# Nanobody mutations at the interface with 4-carboxymuconolactone decarboxylase

The target was 4-carboxymuconolactone decarboxylase from a Rhodospirillaceae bacterium.

Target sequence: MSDDESRKRGEAITTDMWGQTPQGNEVSQEMIDITVEHLFGDIWSRPGLNLRDRSMITVATLVVTSKETQLKVHLKGALANGLSRDEIKEMMIHLAHYGGWPCAMTGLTVAKAVFDEIDGEA

Starting nanobody (numbered sequentially, like the target): EVQLQESGGGLVQAGGSLRLSCAASGSLVRKNTMGWYRQAPGKQREVVAVIAEGGKTKYVDSVKGRFTISRDNAKNTVYLQMNSLKPEDTAVYYCNVKPVFEFFGDEWGKGTLVTVSS

A model of the two together, with the target as the first chain:
Amino acid sequence: MSDDESRKRGEAITTDMWGQTPQGNEVSQEMIDITVEHLFGDIWSRPGLNLRDRSMITVATLVVTSKETQLKVHLKGALANGLSRDEIKEMMIHLAHYGGWPCAMTGLTVAKAVFDEIDGEA
Amino acid sequence: EVQLQESGGGLVQAGGSLRLSCAASGSLVRKNTMGWYRQAPGKQREVVAVIAEGGKTKYVDSVKGRFTISRDNAKNTVYLQMNSLKPEDTAVYYCNVKPVFEFFGDEWGKGTLVTVSS
Repeated sequence: MSDDESRKRGEAITTDMWGQTPQGNEVSQEMIDITVEHLFGDIWSRPGLNLRDRSMITVATLVVTSKETQLKVHLKGALANGLSRDEIKEMMIHLAHYGGWPCAMTGLTVAKAVFDEIDGEA
Repeated sequence: EVQLQESGGGLVQAGGSLRLSCAASGSLVRKNTMGWYRQAPGKQREVVAVIAEGGKTKYVDSVKGRFTISRDNAKNTVYLQMNSLKPEDTAVYYCNVKPVFEFFGDEWGKGTLVTVSS
């Protein structure tokens, strides 16, 4: 079944990024299933861009649209997909000039929170 | 689906030692903050020890110097080495994966009973 294979691919990608696959609740479960099976299983798995580049694009989009909850999630995913902390800081500097200074500054604040959580300083 | 299975509890005399194990499936212990919690009869569950993704450990004051949290990434397992046990350590001990966000599981094991006798 194509959905089963898409689910397996999405579970592998999300587990590599976050150590586990996202889980829904009574409100969000259908959207989480689509996210795992299609977004990650069908789209993130495509060979046209590697996972690192996909994370970079995703982080940039979340910074400039000020989606802080999802930015925190995807910054951790980006580190898992091979972006370094220095590269993340450089991205924020770059994005200040295209997406605006306040969203880039917020991006740095969110990045620090993610780094602190990984390091056990939160 | 994340599943956590504790083992290693039992009856031990004061001053003794036990090692608790928490085997995980559906979650990578090296990529998550993992923790040990305990609940004594009639009390709220309290944190005992946590280990961050980066390896830093933290302990509640009452167990510092006596308990050590660690992990084995190859076995996907978290441990709690408990030395110099006291009757006050008697509790059900739970392993936990601390969720980063609402989209990731806050999963608990079923618990393992540790009883420390005088």

All structures and binding outcomes here were computed, and none was checked by experiment.

## CDR2 and the CDR3 loop

The first mutant combined A52S in the binder's CDR2 with V100I in CDR3, and was expected to be a much weaker binder than the starting design. A52 had only grazed target residues E117 to G120, whereas serine hydrogen-bonded to the backbone of target I118. I100 kept valine's contact with target K76 and also reached target K72, which binder F101 no longer touched. These small shifts did not explain so large a drop.

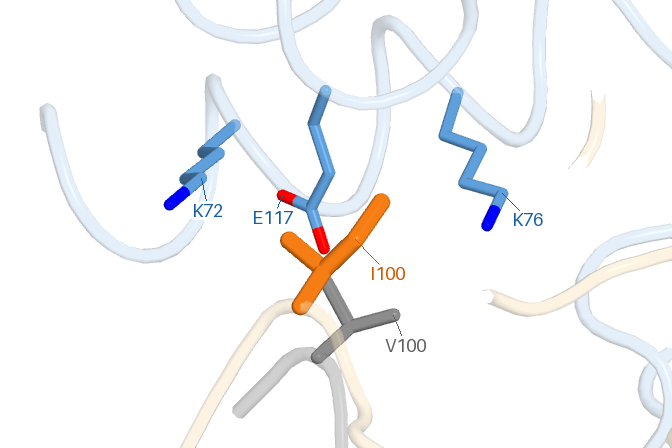
V100I with target K72, K76 and E117, showing the old side chain in gray, the new one in orange and target residues in blue. Only one of the repeated predictions is pictured each time, with dashes for its possible hydrogen bonds; the text goes by what most predictions agree on, which may be fewer bonds.

E53A in CDR2 together with F104V in CDR3 gave a weaker predicted binder than the start. Alanine gave up the salt bridge from E53 to target K76 and scarcely reached target I118. The F104 ring had rested against target W18, Q20, T21, P22 and V73, but valine found no lasting partner. Binder V100 and F101 picked up target W18, while F103 lost its backbone hydrogen bond to target Q23. Either smaller side chain could have been responsible.

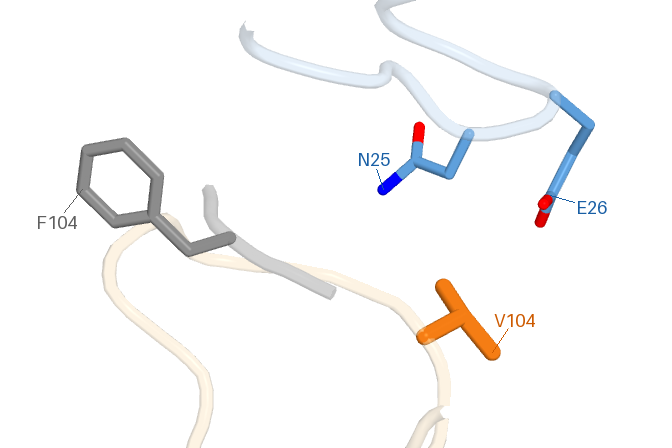
F104V near target N25 and E26, with the old binder superposed on the new pose.

A52S was then paired with F104L, and the mutant was expected to bind much more weakly than the start. It could not be placed reliably on the target, so no new contacts could be read. Leucine is hydrophobic but lacks the flat ring that had met target W18 and P22. That may have mattered, although the serine at binder position 52 could not be ruled out.

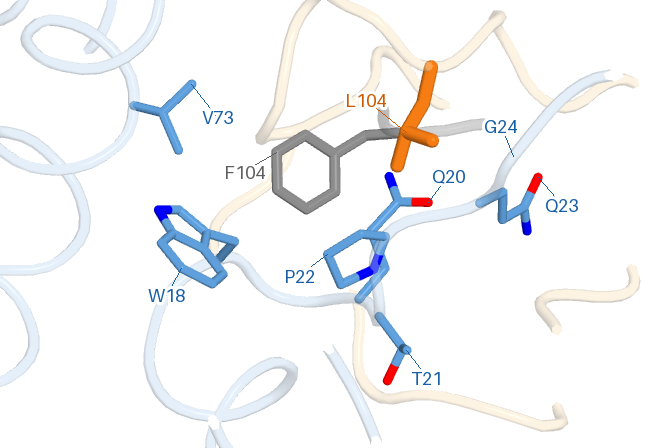
F104L overlaid on the earlier design's pose, with target W18, Q20 to G24 and V73.

With two CDR3 mutations, P99G and F103Y, the nanobody was expected to be a stronger binder than the start. Y103 preserved phenylalanine's contact with target I32 and its backbone hydrogen bond to Q23, and added a hydrogen bond to target Q70 and contacts with P22 and V73. Position 99 had no persistent target contact before or after, so any effect of glycine probably came through loop shape.

Elsewhere, binder K98 formed a salt bridge with target E117, binder F101 traded target V73 for V114 and E117, and binder K56 lost contact with target G120. The two mutations could not be credited separately here, and both were carried forward in the running best.

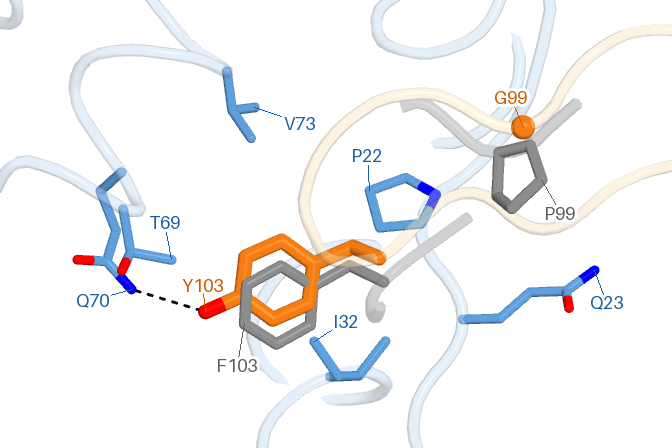
F103Y and P99G, shown with target P22, Q23, I32, T69, Q70 and V73.

E102P, also in CDR3, was predicted to make a much weaker binder than the running best. E102 had leaned against target T69, and the mutant yielded no trustworthy complex. Proline restricts the backbone and removes its amide hydrogen, which may have distorted the loop just ahead of binder Y103 and F104.

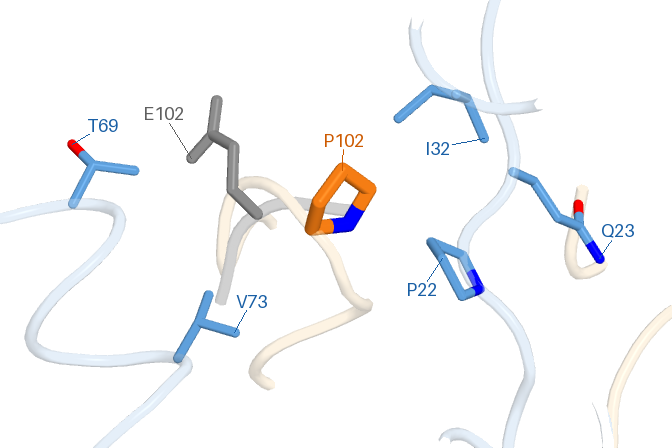
E102P in the vicinity of target P22, Q23, I32, T69 and V73.

The CDR3 pair F101E and G105S was expected to weaken binding greatly. F101 had spanned target K72, K76, V114 and E117. Glutamate instead touched target T69, K72 and V73, forming a salt bridge with K72. Serine lost the backbone hydrogen bond that G105 had made to target Q20, and the salt bridge from binder K98 to target E117 also disappeared. The new charge pair apparently could not make up for the combined losses.

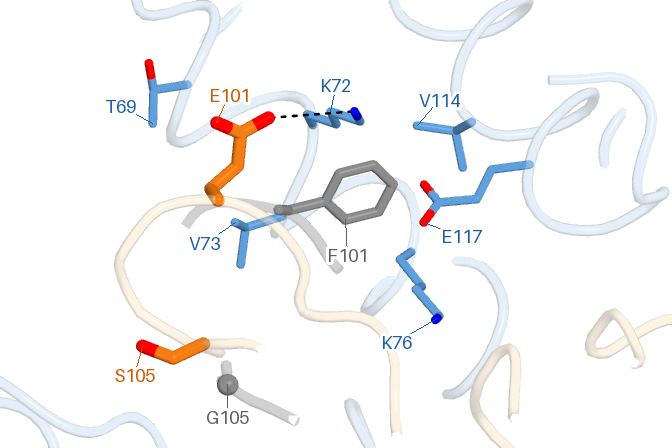
F101E and G105S alongside target T69, K72, V73, K76, V114 and E117.

F104I alone produced a much weaker predicted binder. Isoleucine touched only target Q23, where phenylalanine had engaged target W18, Q20, T21, P22 and V73. Contacts shifted elsewhere too: binder V100 exchanged target E117 for W18, and binder K31 no longer rested against target D16. This single mutation suggested that the site needed the ring's size and shape as well as its hydrophobicity.

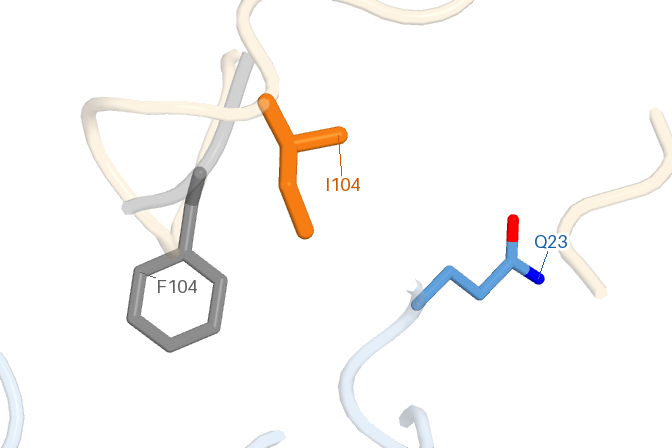
F104I beside target Q23, with the old binder superposed on the new pose.

## Contacts across the three CDRs

The CDR2 mutant E53I was expected to be a stronger binder than the running best. Isoleucine stayed against target I118 but gave up the salt bridge to target K76. In CDR1, L28 gained contact with target T15 and a backbone hydrogen bond to G19. Binder N32 lost its hydrogen bond to target W18, and binder V100 and F104 lost contact with target K76 and V73, respectively. A nonpolar neighbor for I118 seemed to be worth more than the charge pair, perhaps because it cost less to remove from water. E53I joined P99G and F103Y in the running best.

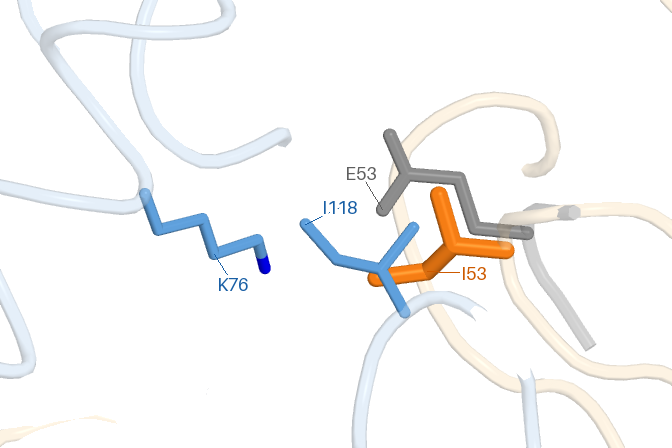
E53I with target K76 and I118.

When F104E and G105D were introduced together in CDR3, a much weaker binder was predicted. Glutamate replaced the ring's contacts along target W18, Q20, T21 and P22 with a hydrogen bond to the backbone of target Q23. G105 had lightly brushed target Q20 and Q23, and aspartate held no stable contact. Binder K98 also lost its salt bridge to target E117. Adjacent acids were probably a poor match for a surface that had accommodated an aromatic ring.

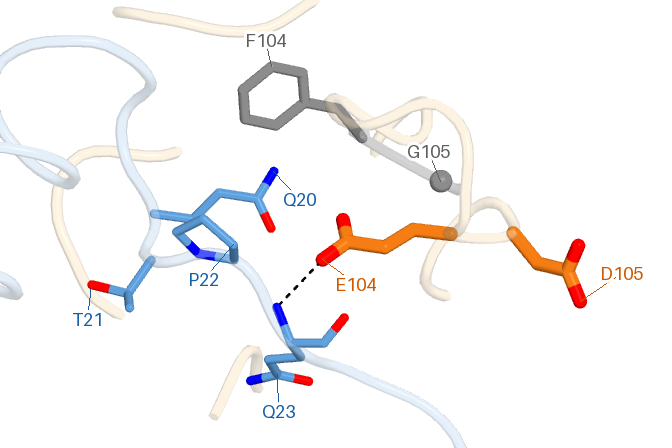
F104E and G105D near target Q20 to Q23, with the old binder overlaid on the new pose.

In CDR1, K31E was expected to yield a weaker binder. Lysine had lain against target D16 and G19 and hydrogen-bonded to the D16 backbone, while its own backbone bonded to target K76. Glutamate retained G19 and formed a salt bridge with K76, but lost D16, and binder F101 parted from target E117. A carboxylate cannot donate a hydrogen bond to a backbone carbonyl, which plausibly outweighed the favorable charge pairing.

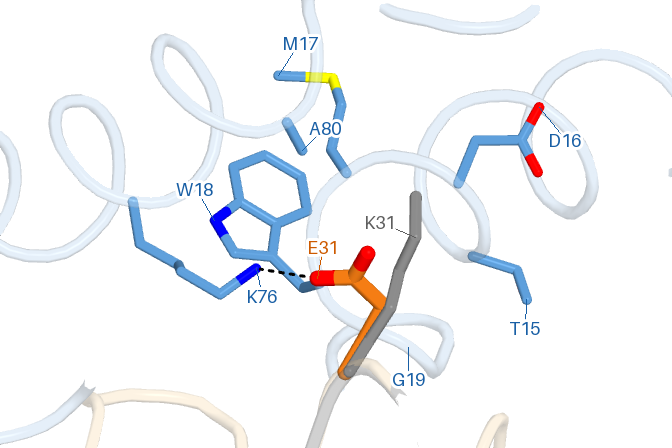
K31E among target T15 to G19, K76 and A80.

Combining K31T in CDR1 with E102M in CDR3 made the expected binding much weaker. The modelled placement was too uncertain to interpret. Threonine may have been too short to reproduce lysine's hydrogen bond to target D16, but its effect could not be separated from that of methionine at the position that had touched target T69.

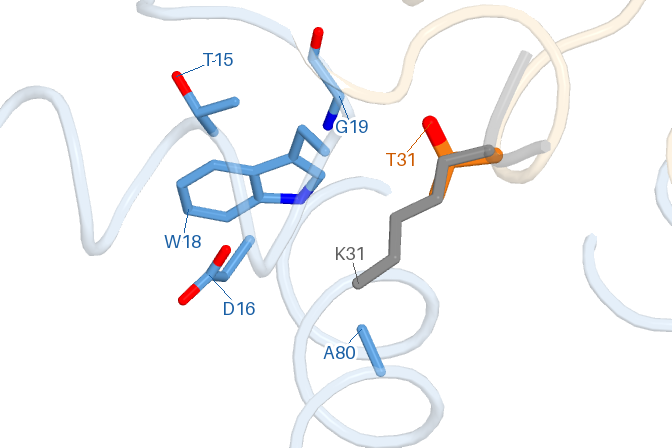
K31T shown with target T15, D16, W18, G19 and A80.

## CDR3 positions 102 and 103

Y103F restored the starting residue and was expected to be a much weaker binder than the running best. Phenylalanine still met target P22 and I32 and kept the backbone hydrogen bond to Q23, but the hydrogen bond to target Q70 and the contact with V73 were gone. Because only the hydroxyl had been removed, this mutant supported a role for tyrosine itself, even with P99G in place.

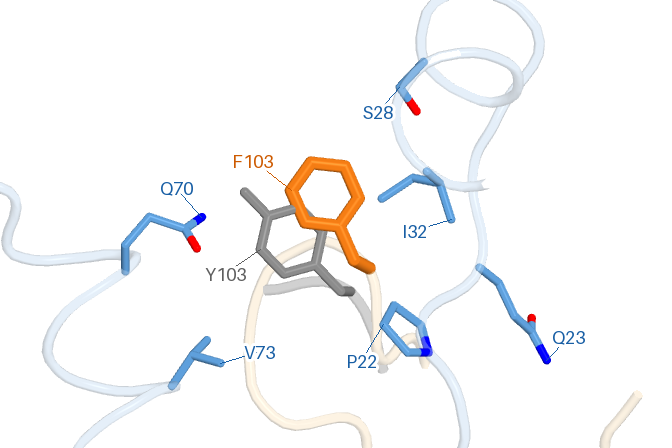
Y103F with target P22, Q23, S28, I32, Q70 and V73.

For Y103L, the prediction was a much weaker binder. No dependable arrangement of the complex emerged. Leucine lacked both the ring that had fitted against target P22, I32 and V73 and the hydroxyl that had reached Q70, so it probably could fill neither role.

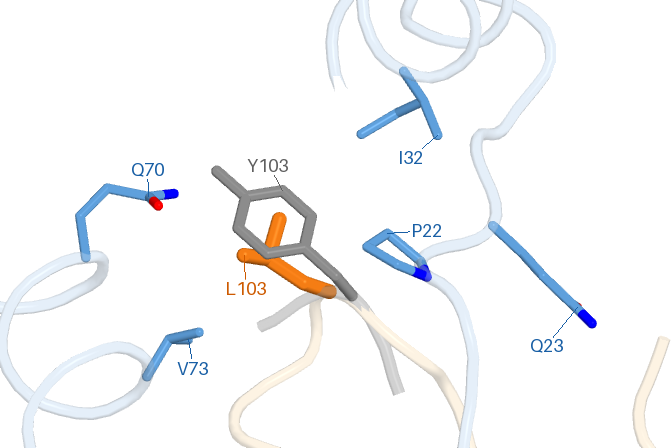
Y103L near target P22, Q23, I32, Q70 and V73.

The double mutant E102F and Y103F was expected to bind far more weakly than the running best, and its position on the target was unresolved. It placed a bulky ring where glutamate had touched target T69 and removed the hydroxyl that had bonded to target Q70. Since Y103F alone had been very costly, the result said little about E102F.

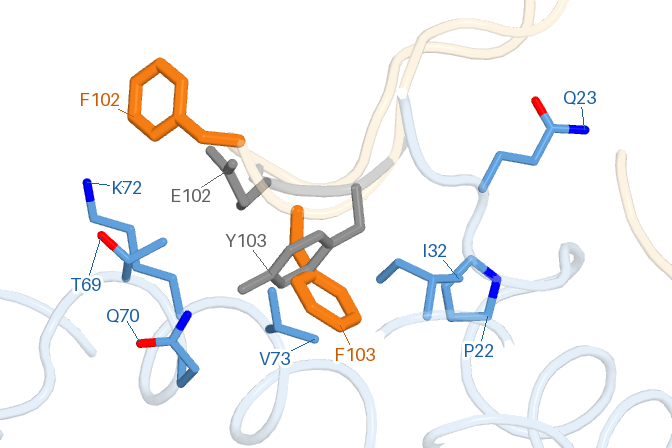
Y103F and E102F alongside target P22, Q23, I32, T69, Q70, K72 and V73.

Y103W enlarged the ring and gave a much weaker predicted binder. Tryptophan kept target P22, I32, V73 and the backbone bond to Q23, and extended to target W18, T35 and F40. However, it made no hydrogen bond to target Q70. CDR1 contacts also changed, with L28 leaving target T15 and G19 as binder K31 and N32 engaged target W18. The broader packing may have come at the expense of the fit elsewhere.

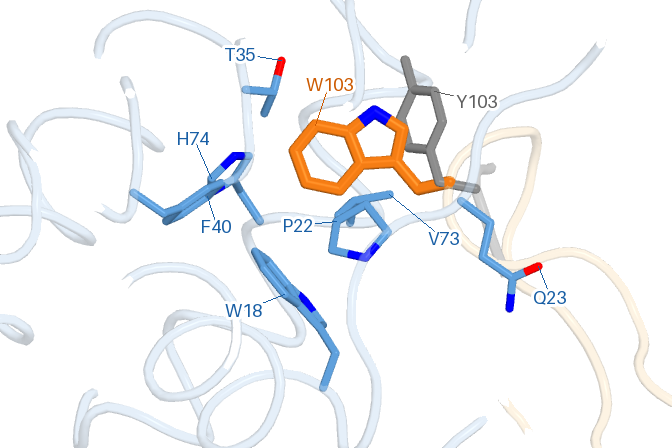
Y103W among target W18, P22, Q23, T35, F40, V73 and H74.

E102N together with Y103W was also expected to be a much weaker binder. This time tryptophan did hydrogen-bond to target Q70, but it lost target I32 and the backbone bond to Q23. N102 only skimmed target T69 and Q70, and binder K98 and F101 both lost target E117. A bond to Q70 was therefore not sufficient in this mutant, suggesting that tyrosine's advantage lay in making it while preserving the surrounding contacts.

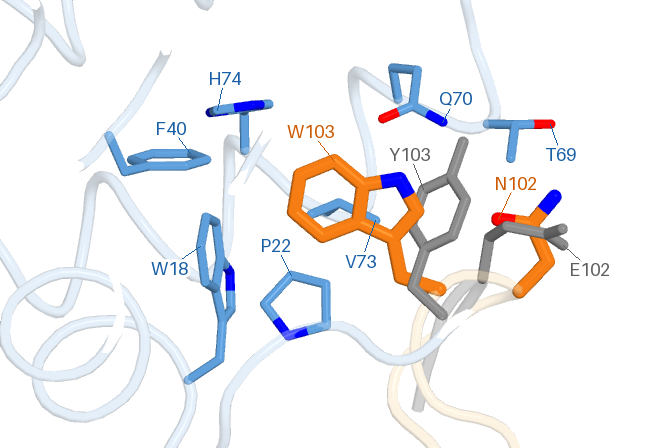
Y103W and E102N with target W18, P22, F40, T69, Q70, V73 and H74.

## The CDR2 and CDR1 loops

I53T in CDR2 was predicted to weaken binding sharply. Threonine is branched like isoleucine but smaller and polar, and it made only glancing contact with target I118. The backbone hydrogen bonds from binder G54 to target I118 and from binder L28 to target G19 were lost, although binder G105 gained one to target Q20. Nonpolar bulk at position 53 may have helped hold the neighboring backbone in place.

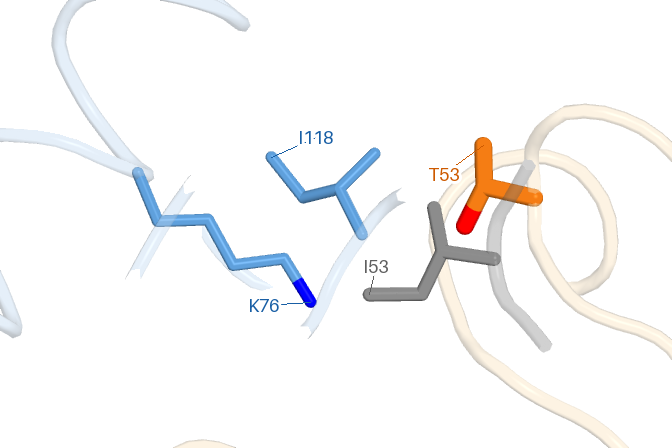
I53T beside target K76 and I118.

At the next CDR2 position, G54W was expected to make a much weaker binder. Glycine had formed a backbone-to-backbone hydrogen bond with target I118, and the mutant had no reliable bound model. The close approach possibly left no room for tryptophan, or required a backbone conformation that favored glycine.

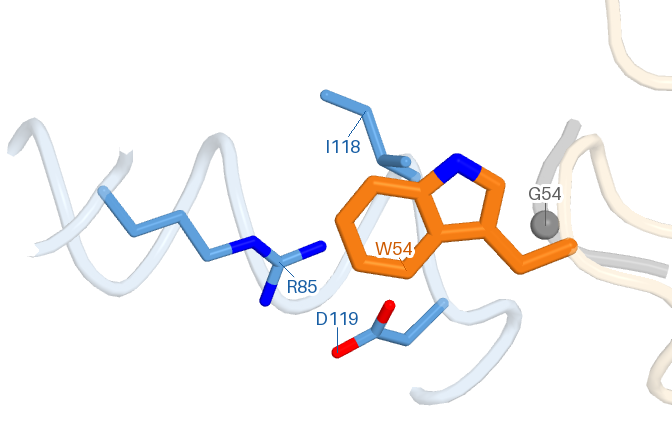
G54W near target R85, I118 and D119.

With K31R in CDR1, the nanobody was expected to be a stronger binder than the running best. Arginine preserved the hydrogen bond to the backbone of target D16 and the bond from its own backbone to target K76, and added one to the backbone of target A80. It lay against target W18, G19 and A80, where lysine had lain against D16 and G19. Its longer reach and branched hydrogen-bond donor group probably let it bridge the two target segments. Binder V100, F104 and G105 also regained their interactions with target K76, V73 and Q20, respectively. K31R was kept.

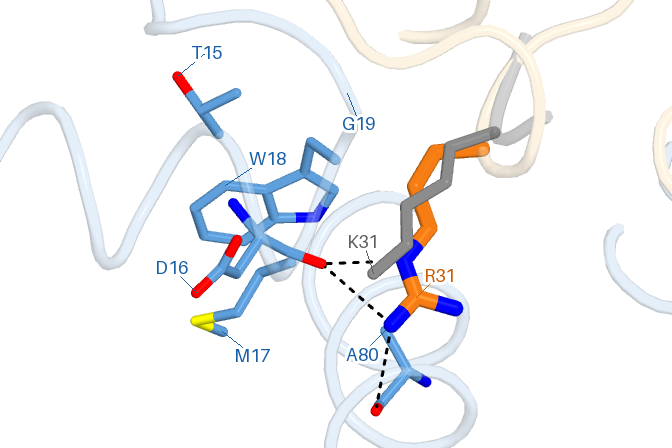
K31R among target T15 to G19 and A80.

## The whole interface

The best design overall carried K31R, E53I, P99G and F103Y. It was expected to be a much stronger binder than the starting nanobody, and its interface was modelled with confidence.

Final sequence: EVQLQESGGGLVQAGGSLRLSCAASGSLVRRNTMGWYRQAPGKQREVVAVIAIGGKTKYVDSVKGRFTISRDNAKNTVYLQMNSLKPEDTAVYYCNVKGVFEYFGDEWGKGTLVTVSS

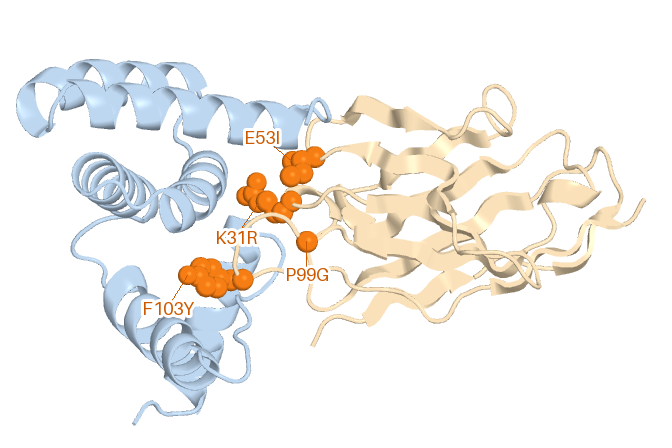
The whole final complex, with the target in pale blue, the binder in pale orange and the side chains that differ from the start as orange spheres.

The predictions favored an aromatic CDR3 with specific ring shapes. Binder position 103 preferred tyrosine, which could lie against target P22 and I32 while hydrogen-bonding to Q70. Position 104 preferred phenylalanine, set against target W18, Q20 to P22 and V73. Binder F101 covered target K72, K76, V114 and E117, supported by binder V100 and the K98 salt bridge, although none of these three was mutated alone. The contribution of binder G99 was likewise never isolated.

Outside CDR3, the predictions favored a long, positively charged hydrogen-bond donor at binder position 31, with arginine the best of those tried. They also favored nonpolar isoleucine at position 53 against target I118, followed by glycine at 54 for the backbone hydrogen bond.

The changes to avoid, according to these predictions, were nonaromatic residues at binder position 104, phenylalanine, leucine or tryptophan at 103, proline at 102, an acid at 31, threonine at 53 and tryptophan at 54. Mutants that gained salt bridges to target K72 or K76 were still expected to be weaker binders, so shape fit and well-placed hydrogen bonds appeared to be better guides than simply pairing opposite charges.